The target is a phage tail assembly protein from Nostocales. Its binding site spans several strands, the neighbouring loops and one helical face.

Target sequence: MSYREFSFILPKGLIDSNDEIHRYGKMRSTTGKDEIIIQQDVQVQKFAEYGVLVTLSRVITELGHLSQITPKLLEQLFLVDLVYLQELYDQINQPITGGWLSEGEC

Starting antibody Fv: VH: EVQLVESGAEVKKPGSSVKVSCKASGYTFSDAAIHWVRQAPGQGLEWMGGILPIFDITYYAQKFQGRVTITADESTSTAYMELSSLRSEDTAVYYCARALEDTLLGMDVWGQGTTVTVSS VL: QSALTQPASVSGSLGQSVTISCTGTSSDDGGLLGVSWYQQHPGKAPNLMIYESNRASGVSNRFSGSKSGNTASLTISGLQAEDEADYYCSSYDDTAGLVFGGGTKLTVL

The two are predicted to dock like this:
């Protein structure tokens, strides 16, 4: 099941087929089910880099007024927006709150 | 306790610039967005822009694009808003506000407000 | 949407309920995004009451928010004298940025 959602605003925005820009959205934490589905994706098996788009398409629960968020739609993201979403994803799914630190951080 | 403390009131002439500071304490400065919202006398709230330091992202309201510059200094936990080419209609109270970490837009802590008066 | 319409004023008696509406101005919008509600007493900074459909920390359960399409609503039940204030909604517009409604003065009779 999803955890809490985190709002985001894309620096540039995703432009849809009607030339409308979508910036405001929400992202949830990933789950074990997401990981299974990503590993089974045919495009991911061919191109591991595609995994980021499949992952984002599953955890982004809202992006503007888009009715469906697919990996193919997310191919249209500006690079700065994609990098931001990856950083947000890492921040949301980071396990070190209040306890153990990765790689010797305090 | 989370606090935002703004710089003092300013009186400016038309055509000049003003820079308001907002010093944050009581939380990890880089983790939450800081927004700037103004309120002219007897009027409503108007968003100017915001900054999200952890990702080095700045957002501007379309109305203020080109006139406002928002920055942050993480070493002093201070955000700044600079408004240029001042006009009399820029007379207002200027608030900084922190967003809730997970909403980006829900402004749960506000500064005391900085009165900026633009007089000819 | 580039503007949010709120009634200029609403009133209610002690102990009753009121609802304040917040409506986007364009039928081309797809609905309001990122809605929040703020309370402002005279001479004070605004105070966050509702973000999306969640109450802010420390806010009484008498306050609730809802949204349907292009309209958001703030409902205040069990009105108390301290509820007399100005109330602002906000929503994110992908072009204009964060937009506030014009504000609603709540009078408690």
């Amino acid at each position: 099941m999803s955890y809490r959602e985190f709002s985001f605003i894309l620096p540039k925005g995703l432009i849809d087929s009607n030339d409308e820009i979508h910036r405001y959205g929400k992202m949830r934490s990933t789950t074990g089910k997401d990981e299974i589905i990503i590993q089974q994706d045919v495009q991911v098996q061919k191109f591991a880099e595609y995994g980021v788009l499949v992952t984002l398409s599953r955890v982004i629960t809202e992006l503007g007024h888009l009715s469906q968020i697919t990996p193919k739609l997310l191919e249209q993201l500006f690079l700065v927006d994609l990098v931001y979403l990856q950083e947000l994803y890492d921040q949301i799914n980071q396990p070190i709150t209040g306890g153990w630190l990765s790689e010797g951080e305090c | 306790e989370v606090q935002l403390v703004e710089s003092g009131a300013e009186v400016k002439k038309p055509g000049s610039s003003v820079k308001v500071s907002c010093k944050a304490s009581g939380y990890t400065f880089s983790d939450a967005a800081i927004h700037w919202v103004r309120q002219a006398p007897g009027q409503g709230l108007e968003w100017m822009g915001g900054i999200l330091p952890i990702f080095d992202i700045t957002y501007y309201a379309q109305k203020f694009q080109g006139r406002v510059t928002i920055t942050a200094d993480e070493s002093t936990s201070t955000a700044y808003m600079e408004l240029s080419s001042l006009r009399s209609e820029d007379t207002a109270v200027y608030y900084c506000a922190r967003a809730l970490e997970d909403t980006l837009l829900g402004m749960d802590v506000w500064g005391q407000g900085t009165t900026v008066t633009v007089s000819s | 949407q580039s503007a949010l319409t709120q009634p200029a004023s609403v009133s209610g008696s002690l102990g009753q309920s009121v609802t304040i509406s917040c409506t986007g101005t364009s039928s081309d919008d797809g609905g309001l995004l990122g809605v929040s509600w703020y309370q402002q007493h005279p001479g004070k900074a605004p105070n966050l009451m509702i973000y999306e459909s969640n109450r802010a920390s420390g806010v009484s359960n008498r306050f609730s928010g809802s949204k349907s399409g292009n309209t958001a609503s703030l409902t205040i039940s069990g009105l108390q004298a301290e509820d007399e204030a100005d109330y602002y909604c906000s929503s994110y517009d992908d072009t204009a940025g964060l937009v506030f409604g014009g504000g609603t003065k709540l009078t408690v009779l």

Binder residues are marked HC (heavy chain) or LC (light chain), and unmarked residues belong to the target. Numbering is sequential along each chain. All structures and outcomes here are computed predictions, not experimental measurements. Each mutant is made from and compared with the current lead, initially the starting Fv.

## Mutant 1

Q: Would LC Y92R hurt the binder's grip on the target?

A: Yes, predicted binding is far weaker. LC Tyr92, in CDR-L3, rests against target Ile9 and Tyr24, and with arginine there is no reliably modelled complex. This largely nonpolar patch probably suits a ring much better than a charge.

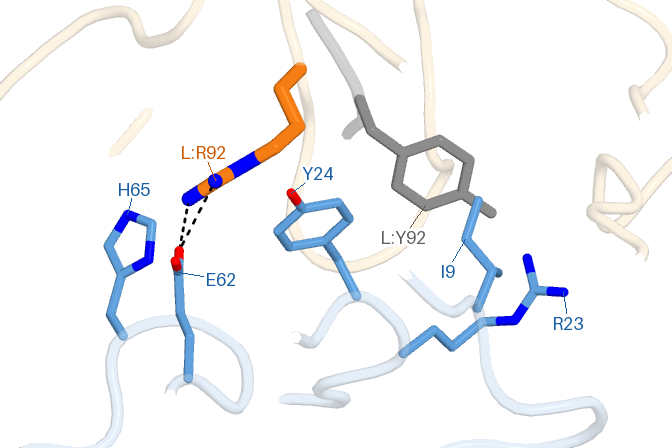
LC Y92R near target Ile9, Arg23 and Tyr24, with the old side chain gray, the new one orange and target residues blue. Only one of the repeated predictions is pictured each time, with dashes for its possible hydrogen bonds; some don't hold up in repeat predictions, and the text doesn't count them.

## Mutant 2

Q: Would LC D94S be a gain or a loss for binding?

A: Neither, by prediction. In CDR-L3, LC Asp94 hydrogen-bonds to the backbone of Arg23 and Tyr24. Serine bonds to the Ile21 backbone instead, while the binder's own main-chain bond to Arg23 survives. The exchange appears roughly even.

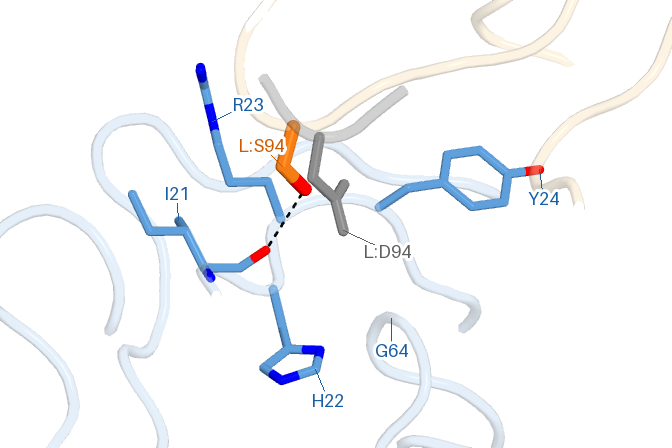
LC D94S beside target Ile21, His22, Arg23 and Tyr24.

## Mutant 3

Q: Is HC E101R/LC L33V worth pursuing for binding?

A: No, it is predicted to bind worse. LC Leu33, in CDR-L1, reaches Tyr24, Gly64 and His65. The shorter valine reaches only Tyr24, although LC Asp29 now meets His65. HC position 101, in CDR-H3, only grazes the target with either side chain. Reduced packing is a plausible cause, but the edits are not separated.

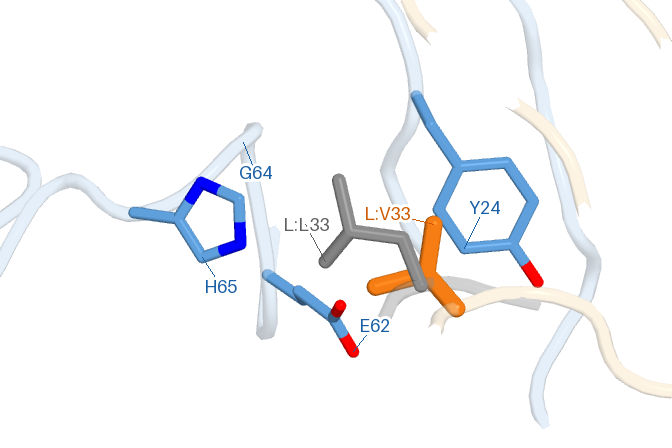
LC L33V with target Tyr24, Glu62, Gly64 and His65.

## Mutant 4

Q: Would HC L104I loosen the binder's hold?

A: No, it is predicted to improve it, and this mutant becomes the current lead. Both side chains lie along Ser7, Phe8 and Ile9, but with isoleucine the CDR-H3 backbone here also hydrogen-bonds to Ser7. HC Thr103 gains a bond to Ser7 and LC Asp94 meets Ile21, while HC Phe55 loses Leu88. Beta-branched residues favor extended backbones, which may help this loop align with the target strand.

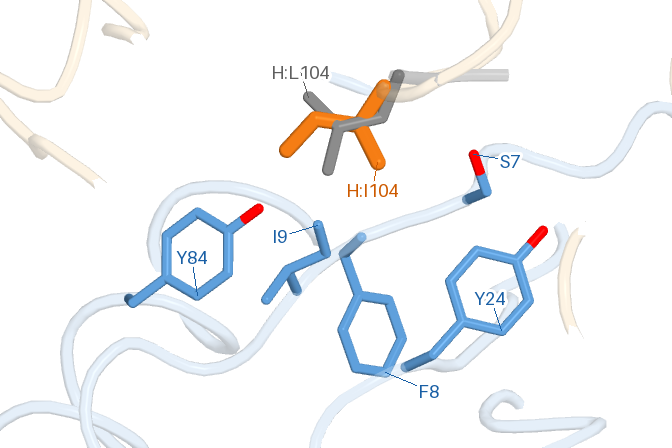
HC L104I alongside target Ser7, Phe8 and Ile9.

## Mutant 5

Q: Is LC G31E a gain or a loss for binding?

A: Neither, as modelled. This CDR-L1 position hydrogen-bonds to His65 through its backbone. Glutamate preserves that bond and adds no side-chain contact.

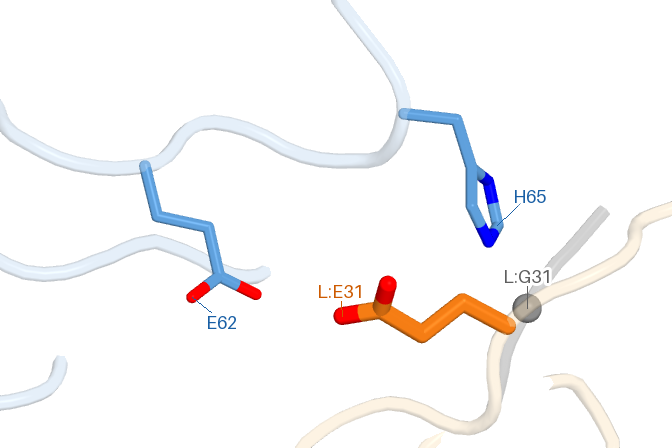
LC G31E near target Glu62 and His65.

## Mutant 6

Q: Is LC E52L worth pursuing?

A: No, it is expected to bind far worse. LC Glu52, in CDR-L2, hydrogen-bonds to Tyr24 and forms a salt bridge with Lys26. Leucine can do neither, and the mutant cannot be placed on the target with confidence. These polar groups probably need a complementary partner.

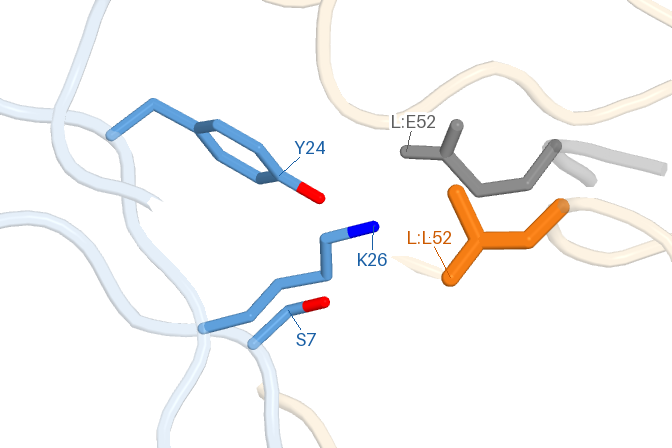
LC E52L with target Ser7, Tyr24 and Lys26.

## Mutant 7

Q: Would LC G31H/E52L hurt the binder's grip?

A: Yes, predicted binding drops sharply, again with no dependable bound structure. The current lead uses these positions to engage His65, Tyr24 and Lys26. Since LC E52L alone produces a large loss, little can be inferred about the histidine.

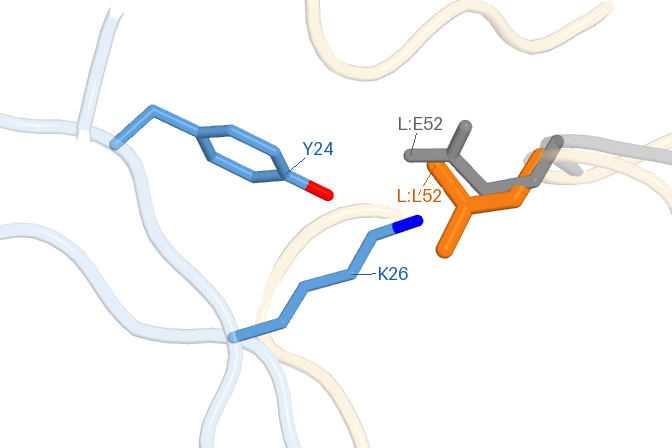
LC E52L near target Tyr24 and Lys26, with the mutant superimposed on the current lead's pose.

## Mutant 8

Q: Would HC E101L/D102E be a gain or a loss?

A: Neither, as computed. In CDR-H3, HC Leu101 settles against Phe6, Leu88 and Gln91, whereas glutamate only skims the surface. HC Glu102 keeps aspartate's salt bridge to Arg4 and backbone pairing with Ser7. HC Phe55 regains Leu88, but HC Thr103 loses its Ser7 bond. The extra packing brings no evident net benefit.

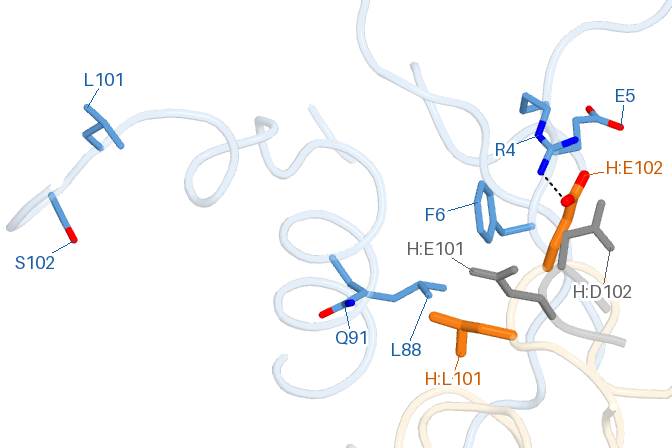
HC E101L/D102E with target Arg4, Phe6, Leu88 and Gln91.

## Mutant 9

Q: Is LC D29H worth taking further?

A: Not for binding, which is predicted to stay about level. In CDR-L1, aspartate brushes His65, while histidine leans on Glu20. Trading these apparently peripheral contacts seems to matter little.

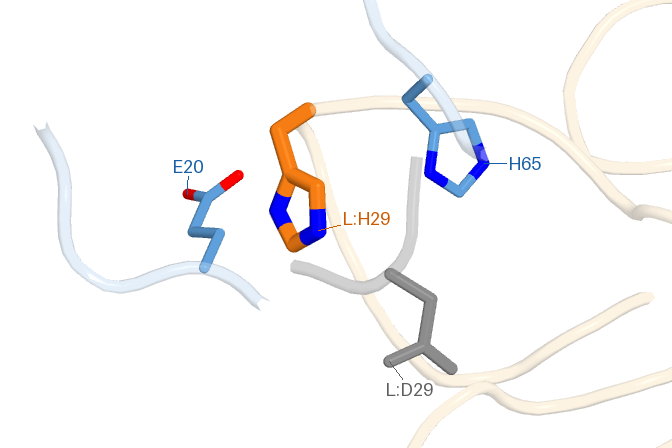
LC D29H near target Glu20 and His65, with the old binder superimposed on the new pose.

## Mutant 10

Q: Would LC G30K/Y92F weaken the binder's hold?

A: No, modelled binding improves, and both edits join the current lead. In CDR-L1, LC Gly30 hardly reaches His65, whereas lysine lies against it and forms a salt bridge with Glu20. LC Phe92 keeps the ring contacts with Ile9 and Tyr24 and adds Arg23, so the hydroxyl looks dispensable. HC Phe55 also recovers Leu88. The gain could come from either edit or both.

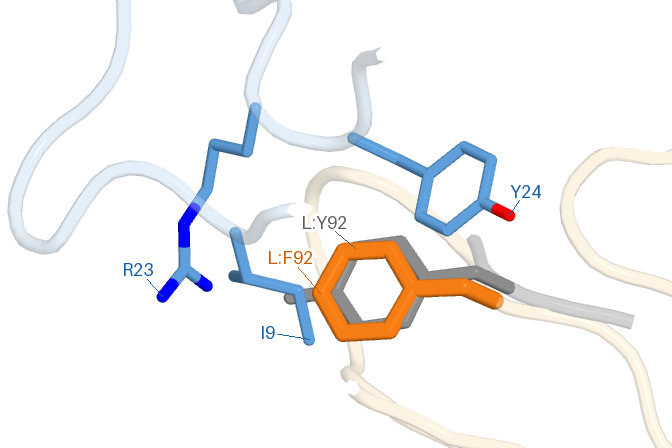
LC Y92F among target Ile9, Arg23 and Tyr24.

## Mutant 11

Q: Is HC D102M/LC L33V a gain or a loss for binding?

A: A predicted loss. HC Met102 still contacts Arg4 and Phe6 and pairs with the Ser7 backbone, but cannot form the salt bridge. LC Val33 loses Gly64. Elsewhere, HC Leu52 parts from Tyr84, and LC Asp94 drops its bond to Tyr24. Both mutants containing LC L33V fare worse, which casts suspicion on valine without isolating it.

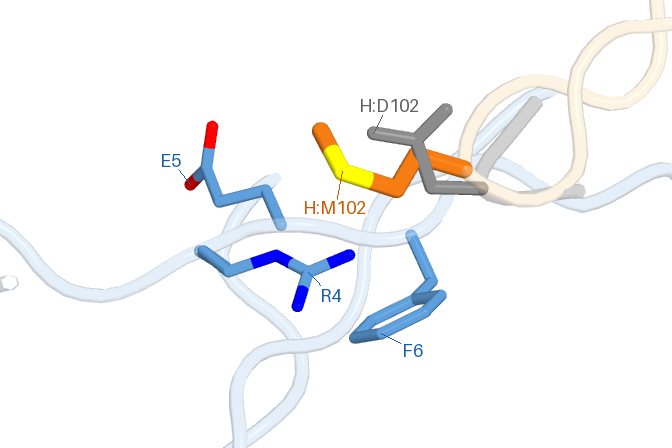
HC D102M beside target Arg4, Glu5 and Phe6.

## Mutant 12

Q: Is LC T95N worth pursuing?

A: Not for binding; the prediction is about the same. Threonine at this CDR-L3 position has no consistent contact, and asparagine only grazes Ile21. The salt bridge from HC Asp102 to Arg4 disappears too, suggesting that it is not essential.

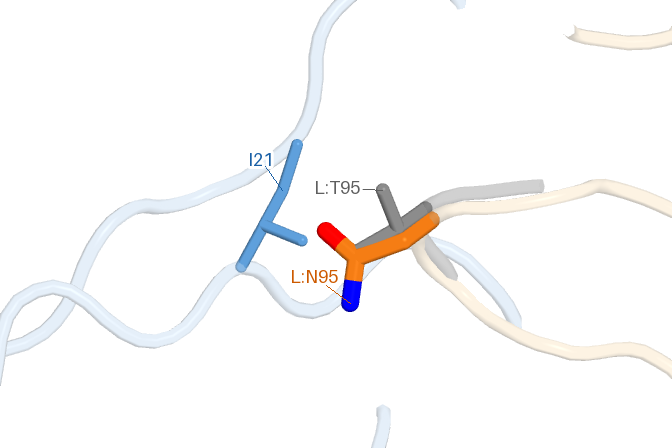
LC T95N near target Ile21.

## Mutant 13

Q: Would LC D94V hurt the binder's grip?

A: No, binding is expected to hold steady. Valine gives up aspartate's His22 contact and side-chain bonds to the Arg23 and Tyr24 backbone. It still nestles against Ile21 and Arg23 and bonds to Arg23 through its main chain, which may be enough.

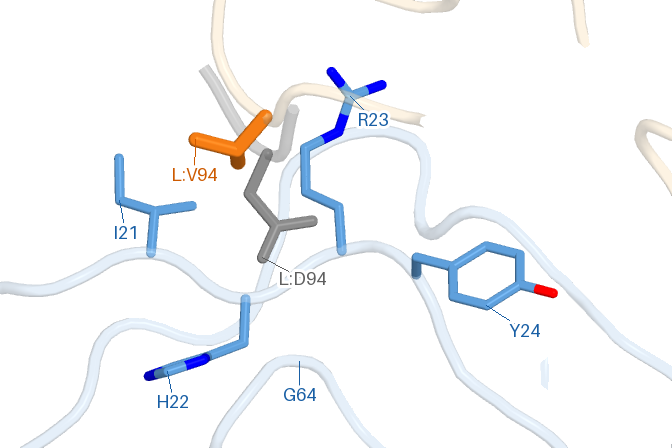
LC D94V beside target Ile21, His22, Arg23 and Tyr24.

## Mutant 14

Q: Would HC D102W/LC G31R be a gain or a loss?

A: Neither, by prediction. HC Trp102 retains the Arg4, Phe6 and Ser7 contacts without the salt bridge, and HC Leu52 loses Tyr84. LC Arg31 adds a salt bridge to Glu62, a bond to the Gly64 backbone and packing against His65. Gains and losses may cancel, or each may be small.

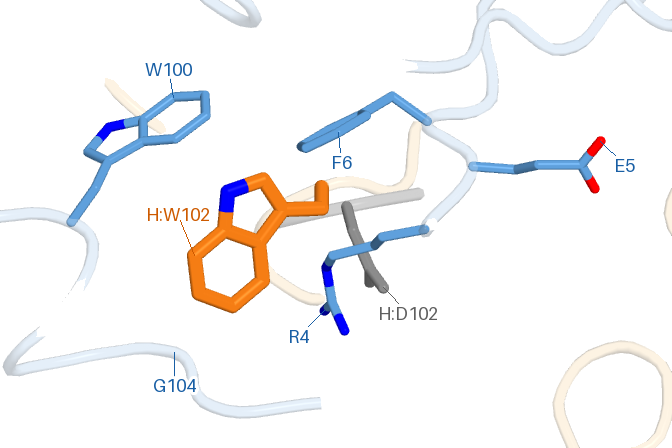
HC D102W with target Arg4, Glu5, Phe6 and Trp100.

## Mutant 15

Q: Is HC L105I/LC D94T worth taking further?

A: Not for binding, which is essentially unchanged as modelled. In CDR-H3, HC Ile105 keeps leucine's Tyr24 contact but loses Ile9. LC Thr94, like serine, moves its side-chain hydrogen bonding to the Ile21 backbone. A new main-chain bond from LC Lys30 to His65 may help offset the lost packing.

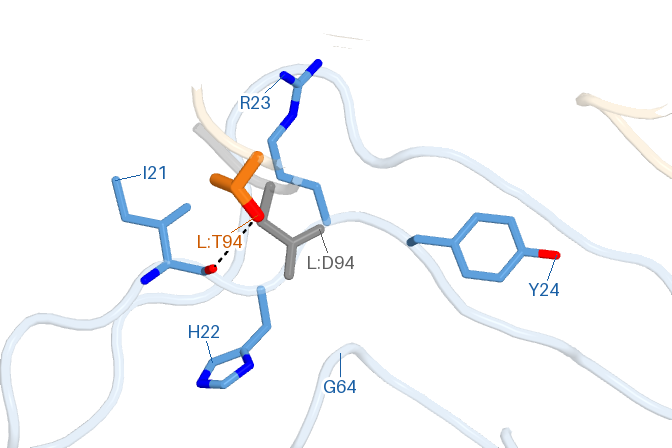
LC D94T beside target Ile21, His22, Arg23 and Tyr24.

## Mutant 16

Q: Would HC I54L/T103N loosen the binder's hold?

A: No, predicted binding improves, and both edits enter the current lead. In CDR-H2, HC Leu54 rests against Gln91 on the helix, which isoleucine scarcely reaches. In CDR-H3, HC Asn103 brushes Ser7, as threonine does, and also Tyr24. Leucine's shape may fit the helix better, but neither edit is tested alone.

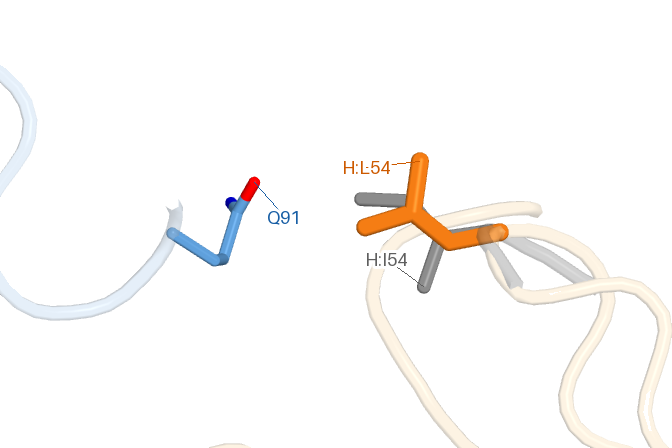
HC I54L next to target Gln91.

## Mutant 17

Q: Is HC L54K/LC G31A a gain or a loss for binding?

A: Neither, as computed, so the current lead stays. HC Lys54 makes only glancing contact with Gln91, LC Ala31 keeps the backbone bond to His65, and LC Asp28 approaches the similarly charged Glu20. Losing leucine's packing has no clear cost here, so that contact alone may not explain the previous gain.

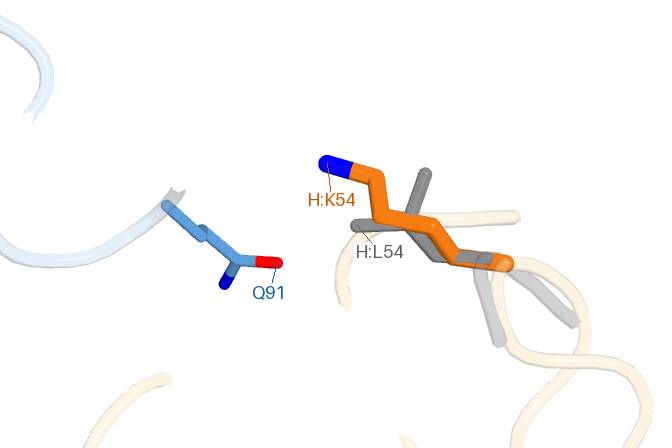
HC L54K next to target Gln91.

## The overall lead

The best design is mutant 16, which carries HC I54L/T103N/L104I and LC G30K/Y92F. It is predicted to bind far better than the starting Fv, with a confidently modelled interface.

Its sequence: VH: EVQLVESGAEVKKPGSSVKVSCKASGYTFSDAAIHWVRQAPGQGLEWMGGILPLFDITYYAQKFQGRVTITADESTSTAYMELSSLRSEDTAVYYCARALEDNILGMDVWGQGTTVTVSS VL: QSALTQPASVSGSLGQSVTISCTGTSSDDKGLLGVSWYQQHPGKAPNLMIYESNRASGVSNRFSGSKSGNTASLTISGLQAEDEADYYCSSFDDTAGLVFGGGTKLTVL

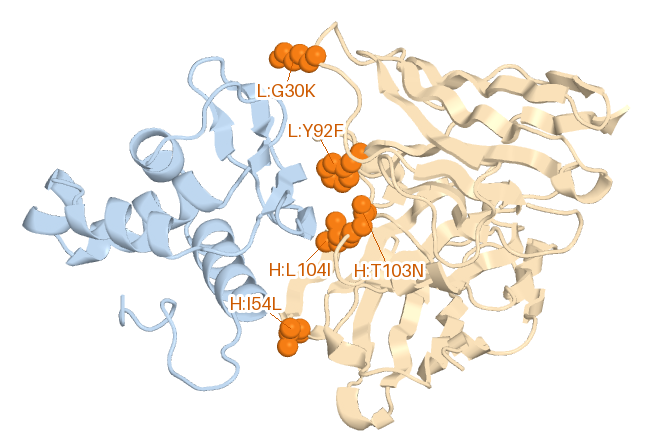
The whole final complex, with the target pale blue, the binder pale orange and side chains that differ from the start as orange spheres.

The predictions favor nonpolar side chains around target Ile9 and Tyr24: an aromatic ring at LC 92, leucine or isoleucine at HC 105, and probably leucine at LC 33. Beside them, LC Glu52 supplies a polar partner for Tyr24 and Lys26. Along the Ser7 strand, they favor isoleucine at HC 104, the one edit that helps when tested alone, while HC 102 keeps its backbone pairing with varied side chains.

In CDR-H2, HC Leu52, Phe55 and Ile57 cover the helix around target Tyr84, and HC Tyr59 meets Ile9, though none is varied here. LC Lys30 with LC Phe92, and HC Leu54 with HC Asn103, are favored as pairs. LC positions 29, 31, 94 and 95 tolerate substitution, and an extra contact does not by itself mean better predicted binding. Above all, the predictions argue against arginine at LC 92 and leucine at LC 52, and more tentatively against shortening LC Leu33 to valine.